Engineer: What surface of the target, a DUF3284 domain-containing protein, does this antibody Fv cover?

Analyst: It spans the first strand and the loop after it, a neighbouring acidic strand, and the C-terminal helix. All structures and outcomes here are computed, and none has been checked by experiment.

Engineer: The target sequence is: MNTFKTEVLLKYSAKDIFNIFTKSARLNFPNFNEKKAVGTFVQQKNNKRFKVEITNFEKNRVYEIKTSNKRESTITRYELVHIDLENTKLIFIESESKRNIFGKINSALVRVLFGKRQPEEFNKFIKKLEMELENNSVNL

The starting heavy chain (HC) and light chain (LC), each numbered sequentially, are: VH: EVQLQQSGAELVKPGASVKLSCKASGYTFTIRYFYWVKQRPGQGPEWIGEIRLSTGRAKFNEKFKSKATLTVDKSSSTAYIQLSSLTSEDSAVYYCSSENPYDPSQRGLAYWGQGTTLTVSS VL: DVVMTQTPKFLLVSAGDRVTITCKASQSVYNQLAWYQQKPGQSPKLLIYYASNRFTGVPDRFTGSGYGTDFTFTISAVQAEDLAVYFCQQYNSLSVTFGGGTKLEIK

Here is the predicted structure of the unmutated complex.
């Protein structure tokens, strides 16, 4: 099992950050219902072996997605730690789990979550997140 | 491009107070925070604190909490630091700075004022 | 507060030399670390953010690496104009802290 963990101080409230996660869930899961988010899933059209499922959804605190097939799974977890009205610690945790001794790292699974260059992909994710947060807070 | 223009050098006596300014120009309404940094010769920089332009909320390095007061004037995009009960240990160059407002993912102090030299004479 | 211990404090080198400067954090700052150049009589200039990303306009000879507590800044071939004090800064905590600086001089 491989686990990658990192964190970043974001100078935004947990509520504002989590609203971006909620928007993302609404876009990526056709039947998303915020009150019953856990268990919502979609299957990849180009590869029906992959299931993407919300496994944890705790408003303003936790957003967690599992991407899996019969051989392997990856869990991607975002935790928000409230510091004050303008500051939140985002903790990112990604764990891989294999269920098949003949299994190998699946390139398609890497594409769904993040590239194998996890630190660089995390920086790109944070760049997009901060840009979206700034647009929402300034332009309205 | 953001430019930070600081007030001129100050020569003050021990026990006095002084107020230094930092005026932002350019895309000033996109600046989120003004940062204040103290630098004495032969020593590393010290973060004093930061203030959010939109709210006037300040945070401080605990070391400076009783020494410094931070304020902003949103209409002029100007940040202020007031230093009280001055001693010779307060003699330093004081910088204001900001993160890059054009790309907030570039975390770091991208823009710096020219610095204000404060001399506290005995 | 996170203490940043920067070494060495002073370097005297020849043009073309490779320079390596290190910062050690007293606790993990992950990749939340920046490097600055301060030329004599000037304000600091941001070189590197997120431990390894060059800021806009920074030449390729300046590189950074590291994660967690141990960070390295490198100048691959020093030029005369690189005479400056270099210092690191962590921003993983609310209380921002800087390294003590490294004075780089060129023979």
């Amino acid at each position: 099992m491989n686990t990658f963990k990192t964190e970043v101080l974001l100078k935004y409230s947990a509520k504002d950050i989590f609203n971006i996660f909620t928007k993302s869930a609404r876009l990526n899961f056709p039947n998303f219902n915020e009150k019953k988010a856990v268990g919502t899933f979609v299957q990849q059209k180009n590869n029906k072996r992959f299931k993407v499922e919300i496994t944890n959804f705790e408003k303003n605190r936790v957003y967690e997605i599992k991407t899996s097939n019969k051989r392997e799974s990856t869990i991607t977890r975002y935790e928000l730690v409230h510091i004050d009205l303008e500051n939140t610690k985002l903790i990112f945790i990604e764990s891989e789990s294999k269920r098949n001794i003949f299994g190998k790292i699946n390139s398609a699974l890497v594409r769904v979550l993040f590239g194998k260059r996890q630190p660089e992909e995390f920086n790109k994710f944070i760049k997009k997140l901060e840009m979206e947060l700034e647009n929402n807070s300034v332009n309205l | 491009e953001v430019q930070l223009q600081q007030s001129g050098a100050e020569l003050v006596k021990p026990g006095a107070s002084v107020k230094l300014s930092c005026k932002a120009s350019g895309y000033t309404f996109t600046i989120r925070y003004f940062y204040w940094v103290k630098q004495r010769p032969g020593q590393g920089p010290e973060w004093i604190g930061e203030i959010r332009l939109s709210t006037g909320r300040a945070k401080f390095n605990e070391k400076f909490k009783s020494k410094a007061t931070l304020t902003v004037d949103k209409s002029s995009s100007t940040a202020y630091i007031q230093l009280s009960s001055l001693t010779s240990e307060d003699s330093a160059v004081y910088y204001c700075s900001s993160e890059n407002p054009y790309d907030p993912s570039q975390r770091g102090l991208a823009y710096w004022g020219q610095g204000t030299t404060l001399t506290v004479s005995s | 507060d996170v203490v940043m211990t920067q070494t060495p404090k002073f370097l005297l080198v020849s043009a073309g030399d490779r320079v390596t400067i290190t910062c050690k954090a007293s606790q993990s700052v992950y990749n939340q670390l920046a490097w600055y150049q301060q030329k004599p009589g000037q304000s600091p200039k941001l070189l590197i953010y997120y431990a390894s990303n060059r800021f806009t306009g920074v030449p390729d000879r300046f590189t950074g690496s590291g994660y967690g507590t141990d960070f390295t800044f490198t100048i691959s071939a020093v030029q005369a104009e690189d005479l400056a004090v270099y210092f690191c800064q962590q921003y993983n905590s609310l209380s921002v802290t800087f390294g003590g600086g490294t004075k780089l001089e060129i023979k």

In the model, does changing LC asparagine 92 to isoleucine tighten or loosen the complex?

Analyst: It tightens the modelled complex, and this mutant becomes the running best. The asparagine hydrogen-bonds to target Glu7 and, through its backbone, to target Lys89. Isoleucine gives up both bonds and rests against Glu7, while new packing appears at target Pro119 and Glu134. A nonpolar fit may be worth more here than polar bonds that compete with water.

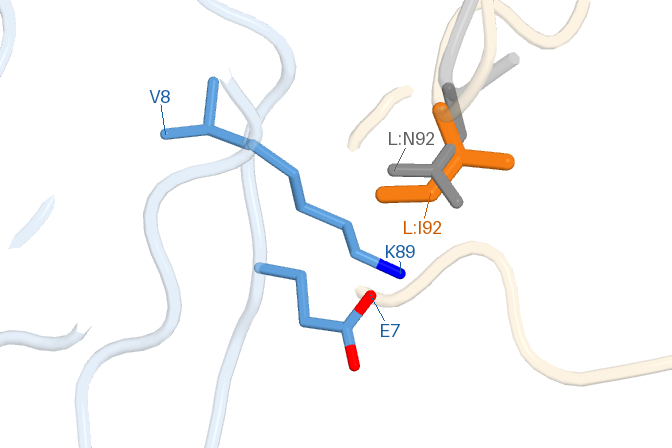
LC asparagine 92 (gray) to isoleucine (orange), with target Glu7, Val8 and Lys89 (blue). The close-ups each come from a single predicted structure, whose polar contacts are dashed; some don't hold up in repeat predictions, and the text doesn't count them.

Engineer: Do HC arginine 52 to asparagine, HC arginine 107 to tryptophan and LC leucine 94 to threonine leave the target bound more firmly?

Analyst: No, far less firmly by prediction. The arginines form salt bridges with target Glu86 and Glu130, and the leucine lies against target Leu9 and Asn87. The mutant has no reliable pose, so I cannot say which loss matters most.

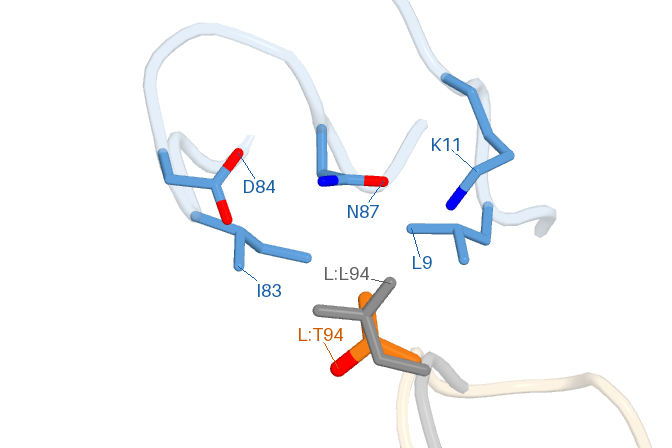
LC leucine 94 to threonine, with target Leu9, Ile83 and Asn87.

Engineer: How do HC arginine 32 to serine, LC glutamine 32 to tyrosine and LC isoleucine 92 to threonine alter recognition?

Analyst: Predicted recognition worsens sharply. The tyrosine adds a bond to the backbone of target Glu7, but serine loses the arginine's salt bridge to target Glu134 and its packing against Tyr12. Threonine also loses the isoleucine's contact with Glu7. Together, those losses probably outweigh the gain.

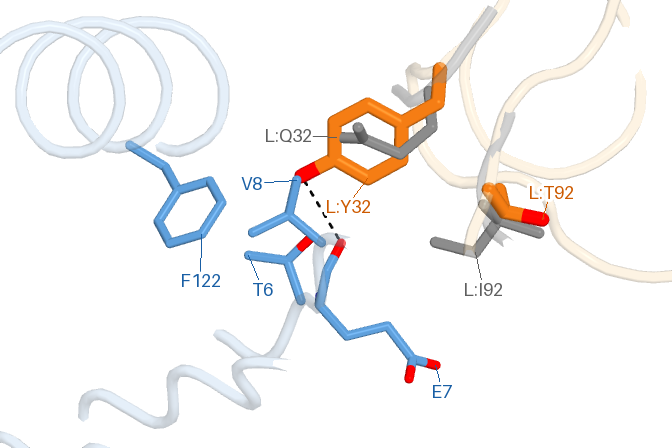
LC glutamine 32 to tyrosine and isoleucine 92 to threonine, with target Glu7, Val8 and Phe122.

Engineer: Is the mutant with HC serine 105 to arginine and LC isoleucine 92 to tyrosine predicted to strengthen or weaken binding?

Analyst: Predicted to weaken it. Arginine still touches target Lys127 but loses the serine's backbone bond to target Glu130, and a positive charge beside lysine may be unwelcome. Tyrosine both contacts and hydrogen-bonds to target Glu7, so its contacts suggest no obvious penalty.

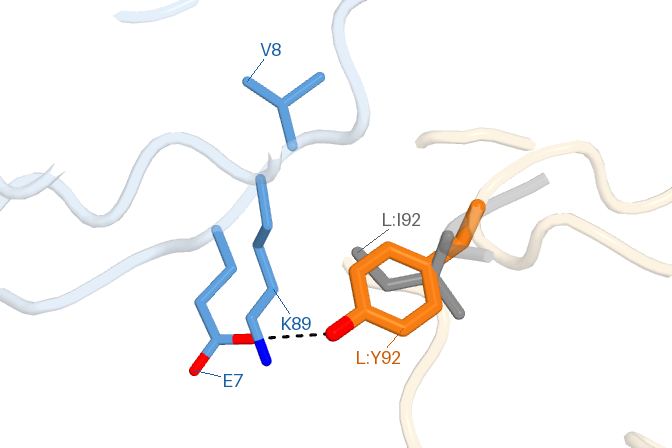
LC isoleucine 92 to tyrosine, with target Glu7, Val8 and Lys89.

Engineer: What is the expected effect of LC asparagine 31 to serine?

Analyst: Essentially no effect on binding is expected, so the running best stays. The hydrogen bond to target Asn123 disappears, and the shorter serine only grazes target Pro119. That bond appears dispensable.

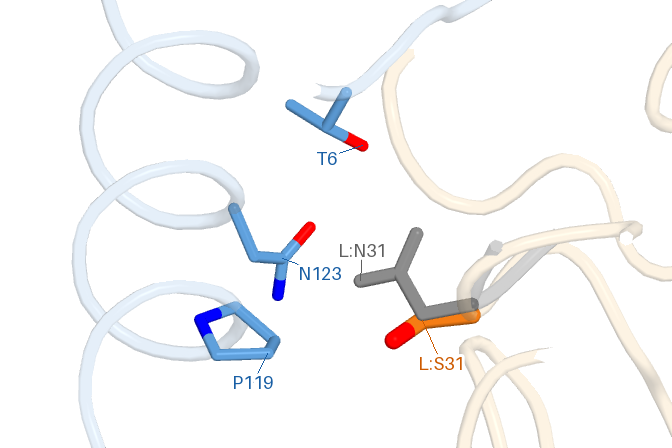
LC asparagine 31 to serine, with target Thr6, Pro119 and Asn123.

Engineer: Do HC tyrosine 33 to serine and HC arginine 57 to tyrosine tighten or loosen the complex?

Analyst: They loosen the modelled complex. Serine hardly reaches target Lys11, which the aromatic ring covers. At 57, a salt bridge to target Glu86 gives way to packing against target Asp84, probably a poor trade on such an acidic patch.

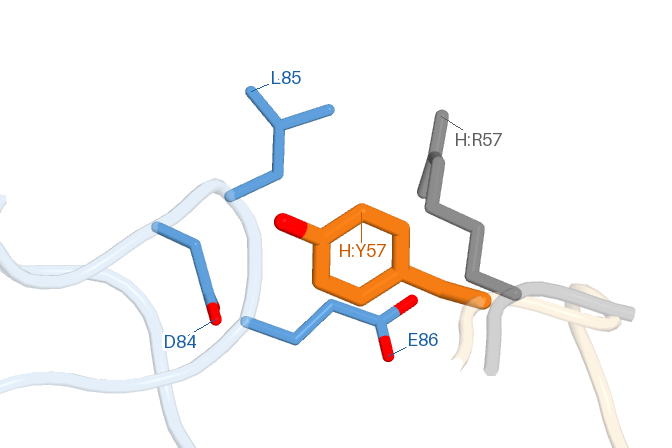
HC arginine 57 to tyrosine, with target Asp84, Leu85 and Glu86.

Engineer: Is the target held more firmly with HC glutamate 50 to aspartate and HC lysine 59 to glutamine?

Analyst: No, the prediction is less firmly. Two salt bridges go. Aspartate keeps the charge but seems too short to pair with target Lys11, and neutral glutamine loses hold of target Asp84. Reach apparently matters as well as charge.

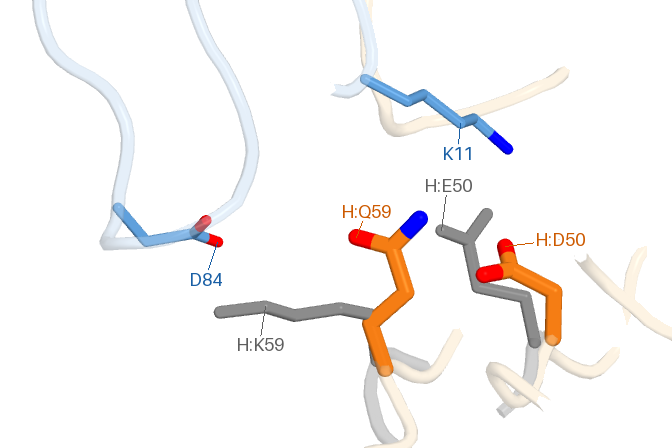
HC glutamate 50 to aspartate and lysine 59 to glutamine, with target Lys11 and Asp84.

Engineer: What does LC tyrosine 30 to aspartate do to recognition?

Analyst: Recognition is predicted to become much worse. The tyrosine lies along target Lys5, Thr6 and Glu7. Aspartate hydrogen-bonds to Thr6 and the Glu7 backbone, but puts a negative charge beside Glu7's own. Repulsion is the likely cost, perhaps compounded by lost packing.

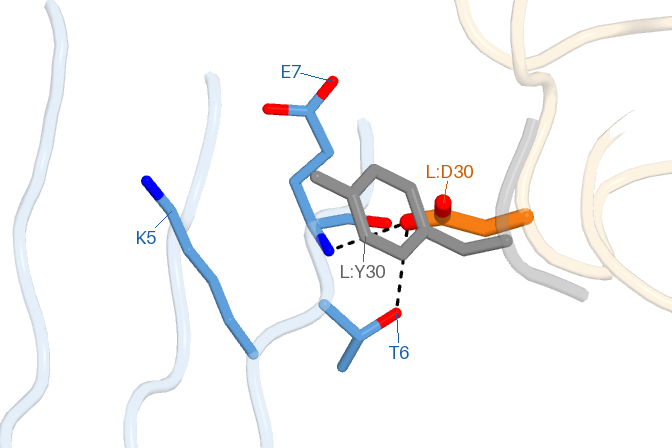
LC tyrosine 30 to aspartate, with target Lys5, Thr6 and Glu7.

Engineer: Would HC arginine 52 to phenylalanine, HC arginine 107 to glutamate and LC tyrosine 30 to leucine strengthen or weaken binding?

Analyst: They are predicted to weaken it greatly, and no dependable pose emerges. Phenylalanine cannot form the salt bridge to target Glu86, glutamate reverses the charge that pairs with target Glu130, and leucine lacks the tyrosine's hydroxyl. Both mutants that replace these two arginines fare badly, though neither isolates them.

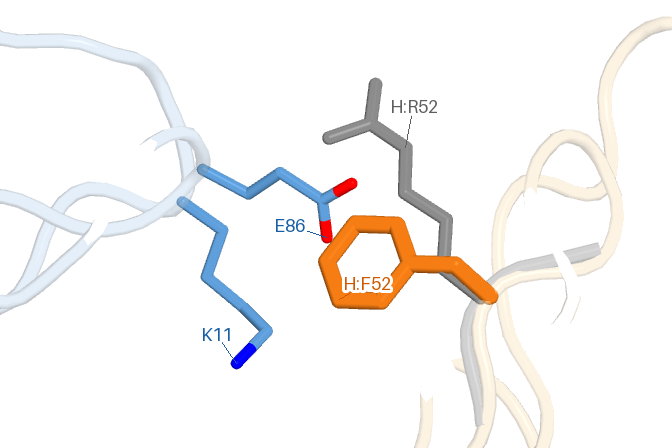
HC arginine 52 to phenylalanine, overlaid on the earlier design's pose, with target Lys11 and Glu86.

Engineer: What should I expect from HC arginine 32 to lysine, HC aspartate 103 to leucine and LC glutamine 32 to tryptophan?

Analyst: They are expected to enhance binding, and all three enter the running best. Lysine preserves the salt bridge to target Glu134 and hydrogen-bonds to target Tyr12. Tryptophan keeps the glutamine's contact with target Val8, reaches Phe122 and bonds to the Glu7 backbone. Leucine gives up a salt bridge and only brushes target Lys127. The larger hydrophobic contact is a plausible benefit, but the credit belongs to the set.

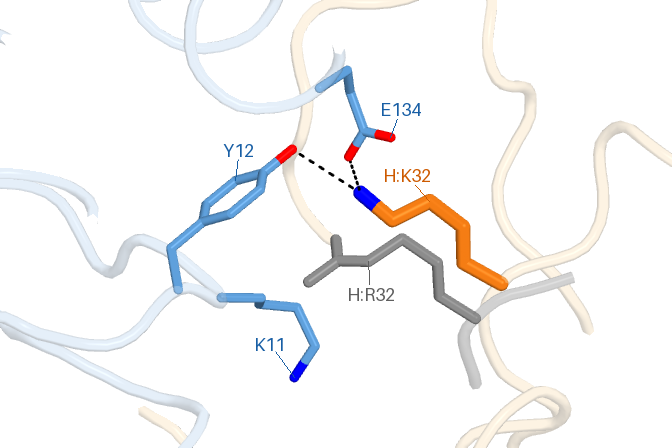
HC arginine 32 to lysine, with target Lys11, Tyr12 and Glu134.

Engineer: Does HC serine 105 to glycine tighten or loosen the complex?

Analyst: It loosens it in the model. Serine now hydrogen-bonds to target Glu130 through both side chain and backbone. Glycine loses both bonds and just skims target Lys127. The hydroxyl probably helps anchor this loop, and glycine may also make it floppier.

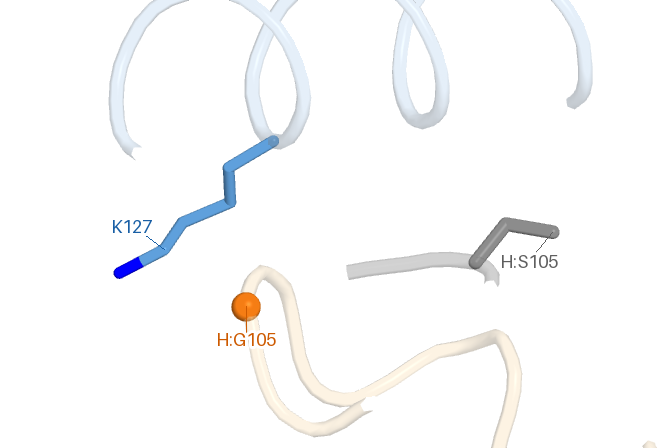
HC serine 105 to glycine, the old binder overlaid on the new pose, with target Lys127.

Engineer: Do LC tyrosine 30 to proline and LC asparagine 31 to serine give a firmer hold than the running best?

Analyst: Yes, a firmer hold is predicted, and both are carried forward. Their own contacts don't explain it: packing against target Thr6, Glu7 and Pro119 fades to light touches. However, LC Tyr67 gains a hydrogen bond to Thr6, and LC Ile92 now meets target Val8. Proline may stiffen the loop and help its neighbours settle. The serine alone makes no difference in the earlier background, but proline is never tested alone.

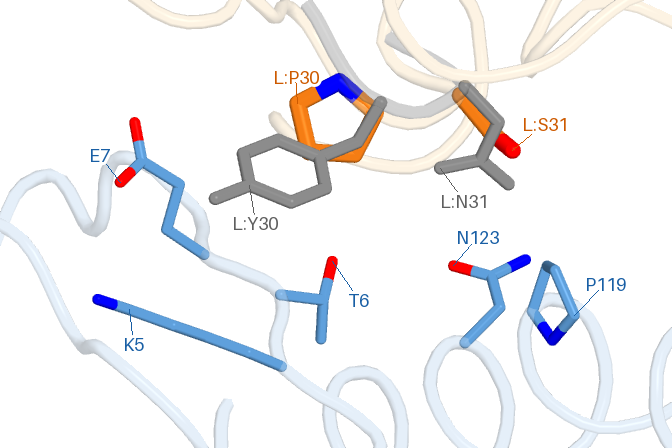
LC tyrosine 30 to proline and asparagine 31 to serine, with target Thr6, Glu7 and Pro119.

Engineer: How is recognition affected by HC tyrosine 33 to alanine, LC serine 28 to threonine and LC tyrosine 50 to phenylalanine?

Analyst: Predicted recognition is far worse, with no trustworthy pose. Alanine removes the ring against target Lys11. LC Tyr50 touches target Pro119 and Asn123 and bonds to the Pro119 backbone, a bond phenylalanine presumably forfeits. LC Ser28 has no steady contact to lose.

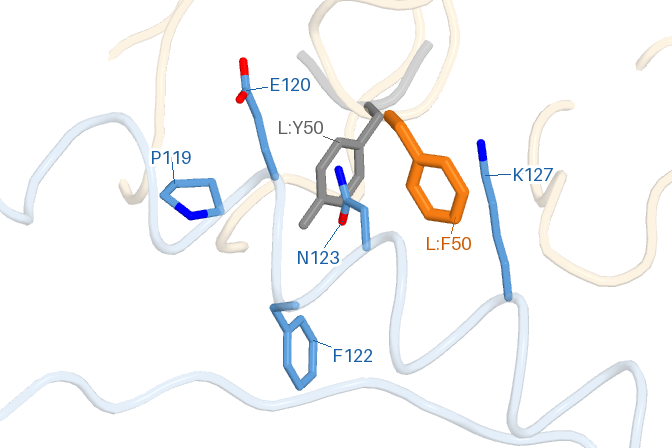
LC tyrosine 50 to phenylalanine, with target Pro119, Phe122 and Asn123.

Engineer: Are HC tyrosine 33 to asparagine and LC leucine 94 to serine predicted to strengthen or weaken binding?

Analyst: Predicted to weaken it severely, again leaving the pose uncertain. Small polar groups replace the side chains that cover target Lys11 and Leu9. Every mutant altering either position falls behind, which suggests this packing matters, though other substitutions are always present.

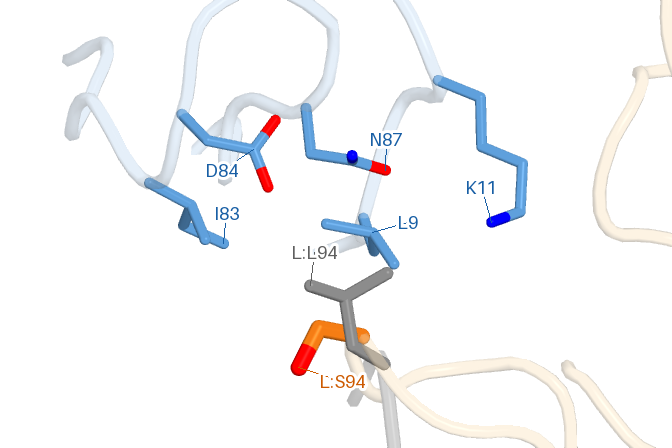
LC leucine 94 to serine, with target Leu9, Lys11 and Ile83.

Engineer: Which design is best overall?

Analyst: The one carrying HC Lys32 and Leu103 with LC Pro30, Ser31, Trp32 and Ile92. It is predicted to bind far better than the start, with a confidently modelled interface.

Its sequence is: VH: EVQLQQSGAELVKPGASVKLSCKASGYTFTIKYFYWVKQRPGQGPEWIGEIRLSTGRAKFNEKFKSKATLTVDKSSSTAYIQLSSLTSEDSAVYYCSSENPYLPSQRGLAYWGQGTTLTVSS VL: DVVMTQTPKFLLVSAGDRVTITCKASQSVPSWLAWYQQKPGQSPKLLIYYASNRFTGVPDRFTGSGYGTDFTFTISAVQAEDLAVYFCQQYISLSVTFGGGTKLEIK

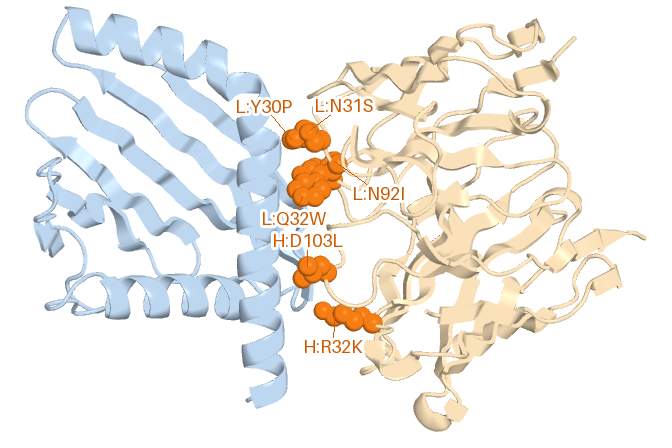
The final complex, with the target pale blue, the binder pale orange and side chains that differ from the start as orange spheres.

Engineer: What does this target want from a binder?

Analyst: The predictions favor matched charges around the acidic strand, the loop and the helix end. HC Arg52 and Arg57 pair with target Glu86, HC Lys59 with Asp84, HC Lys32 with Glu134, and the longer acid HC Glu50 with Lys11.

They also favor bulky nonpolar contact: HC Tyr33 against target Lys11, LC Leu94 against Leu9, LC Ile92 against Glu7 and Val8, and LC Trp32 against Val8 and Phe122. Hydroxyls suit HC 105, facing target Glu130, and probably LC 50, facing Pro119. Most of these preferences are inferred from combined substitutions.

The clearest things to avoid are an acid at LC 30 beside target Glu7 and glycine at HC 105. Shrinking HC 33 or LC 94, or removing several salt bridges at once, also looks costly.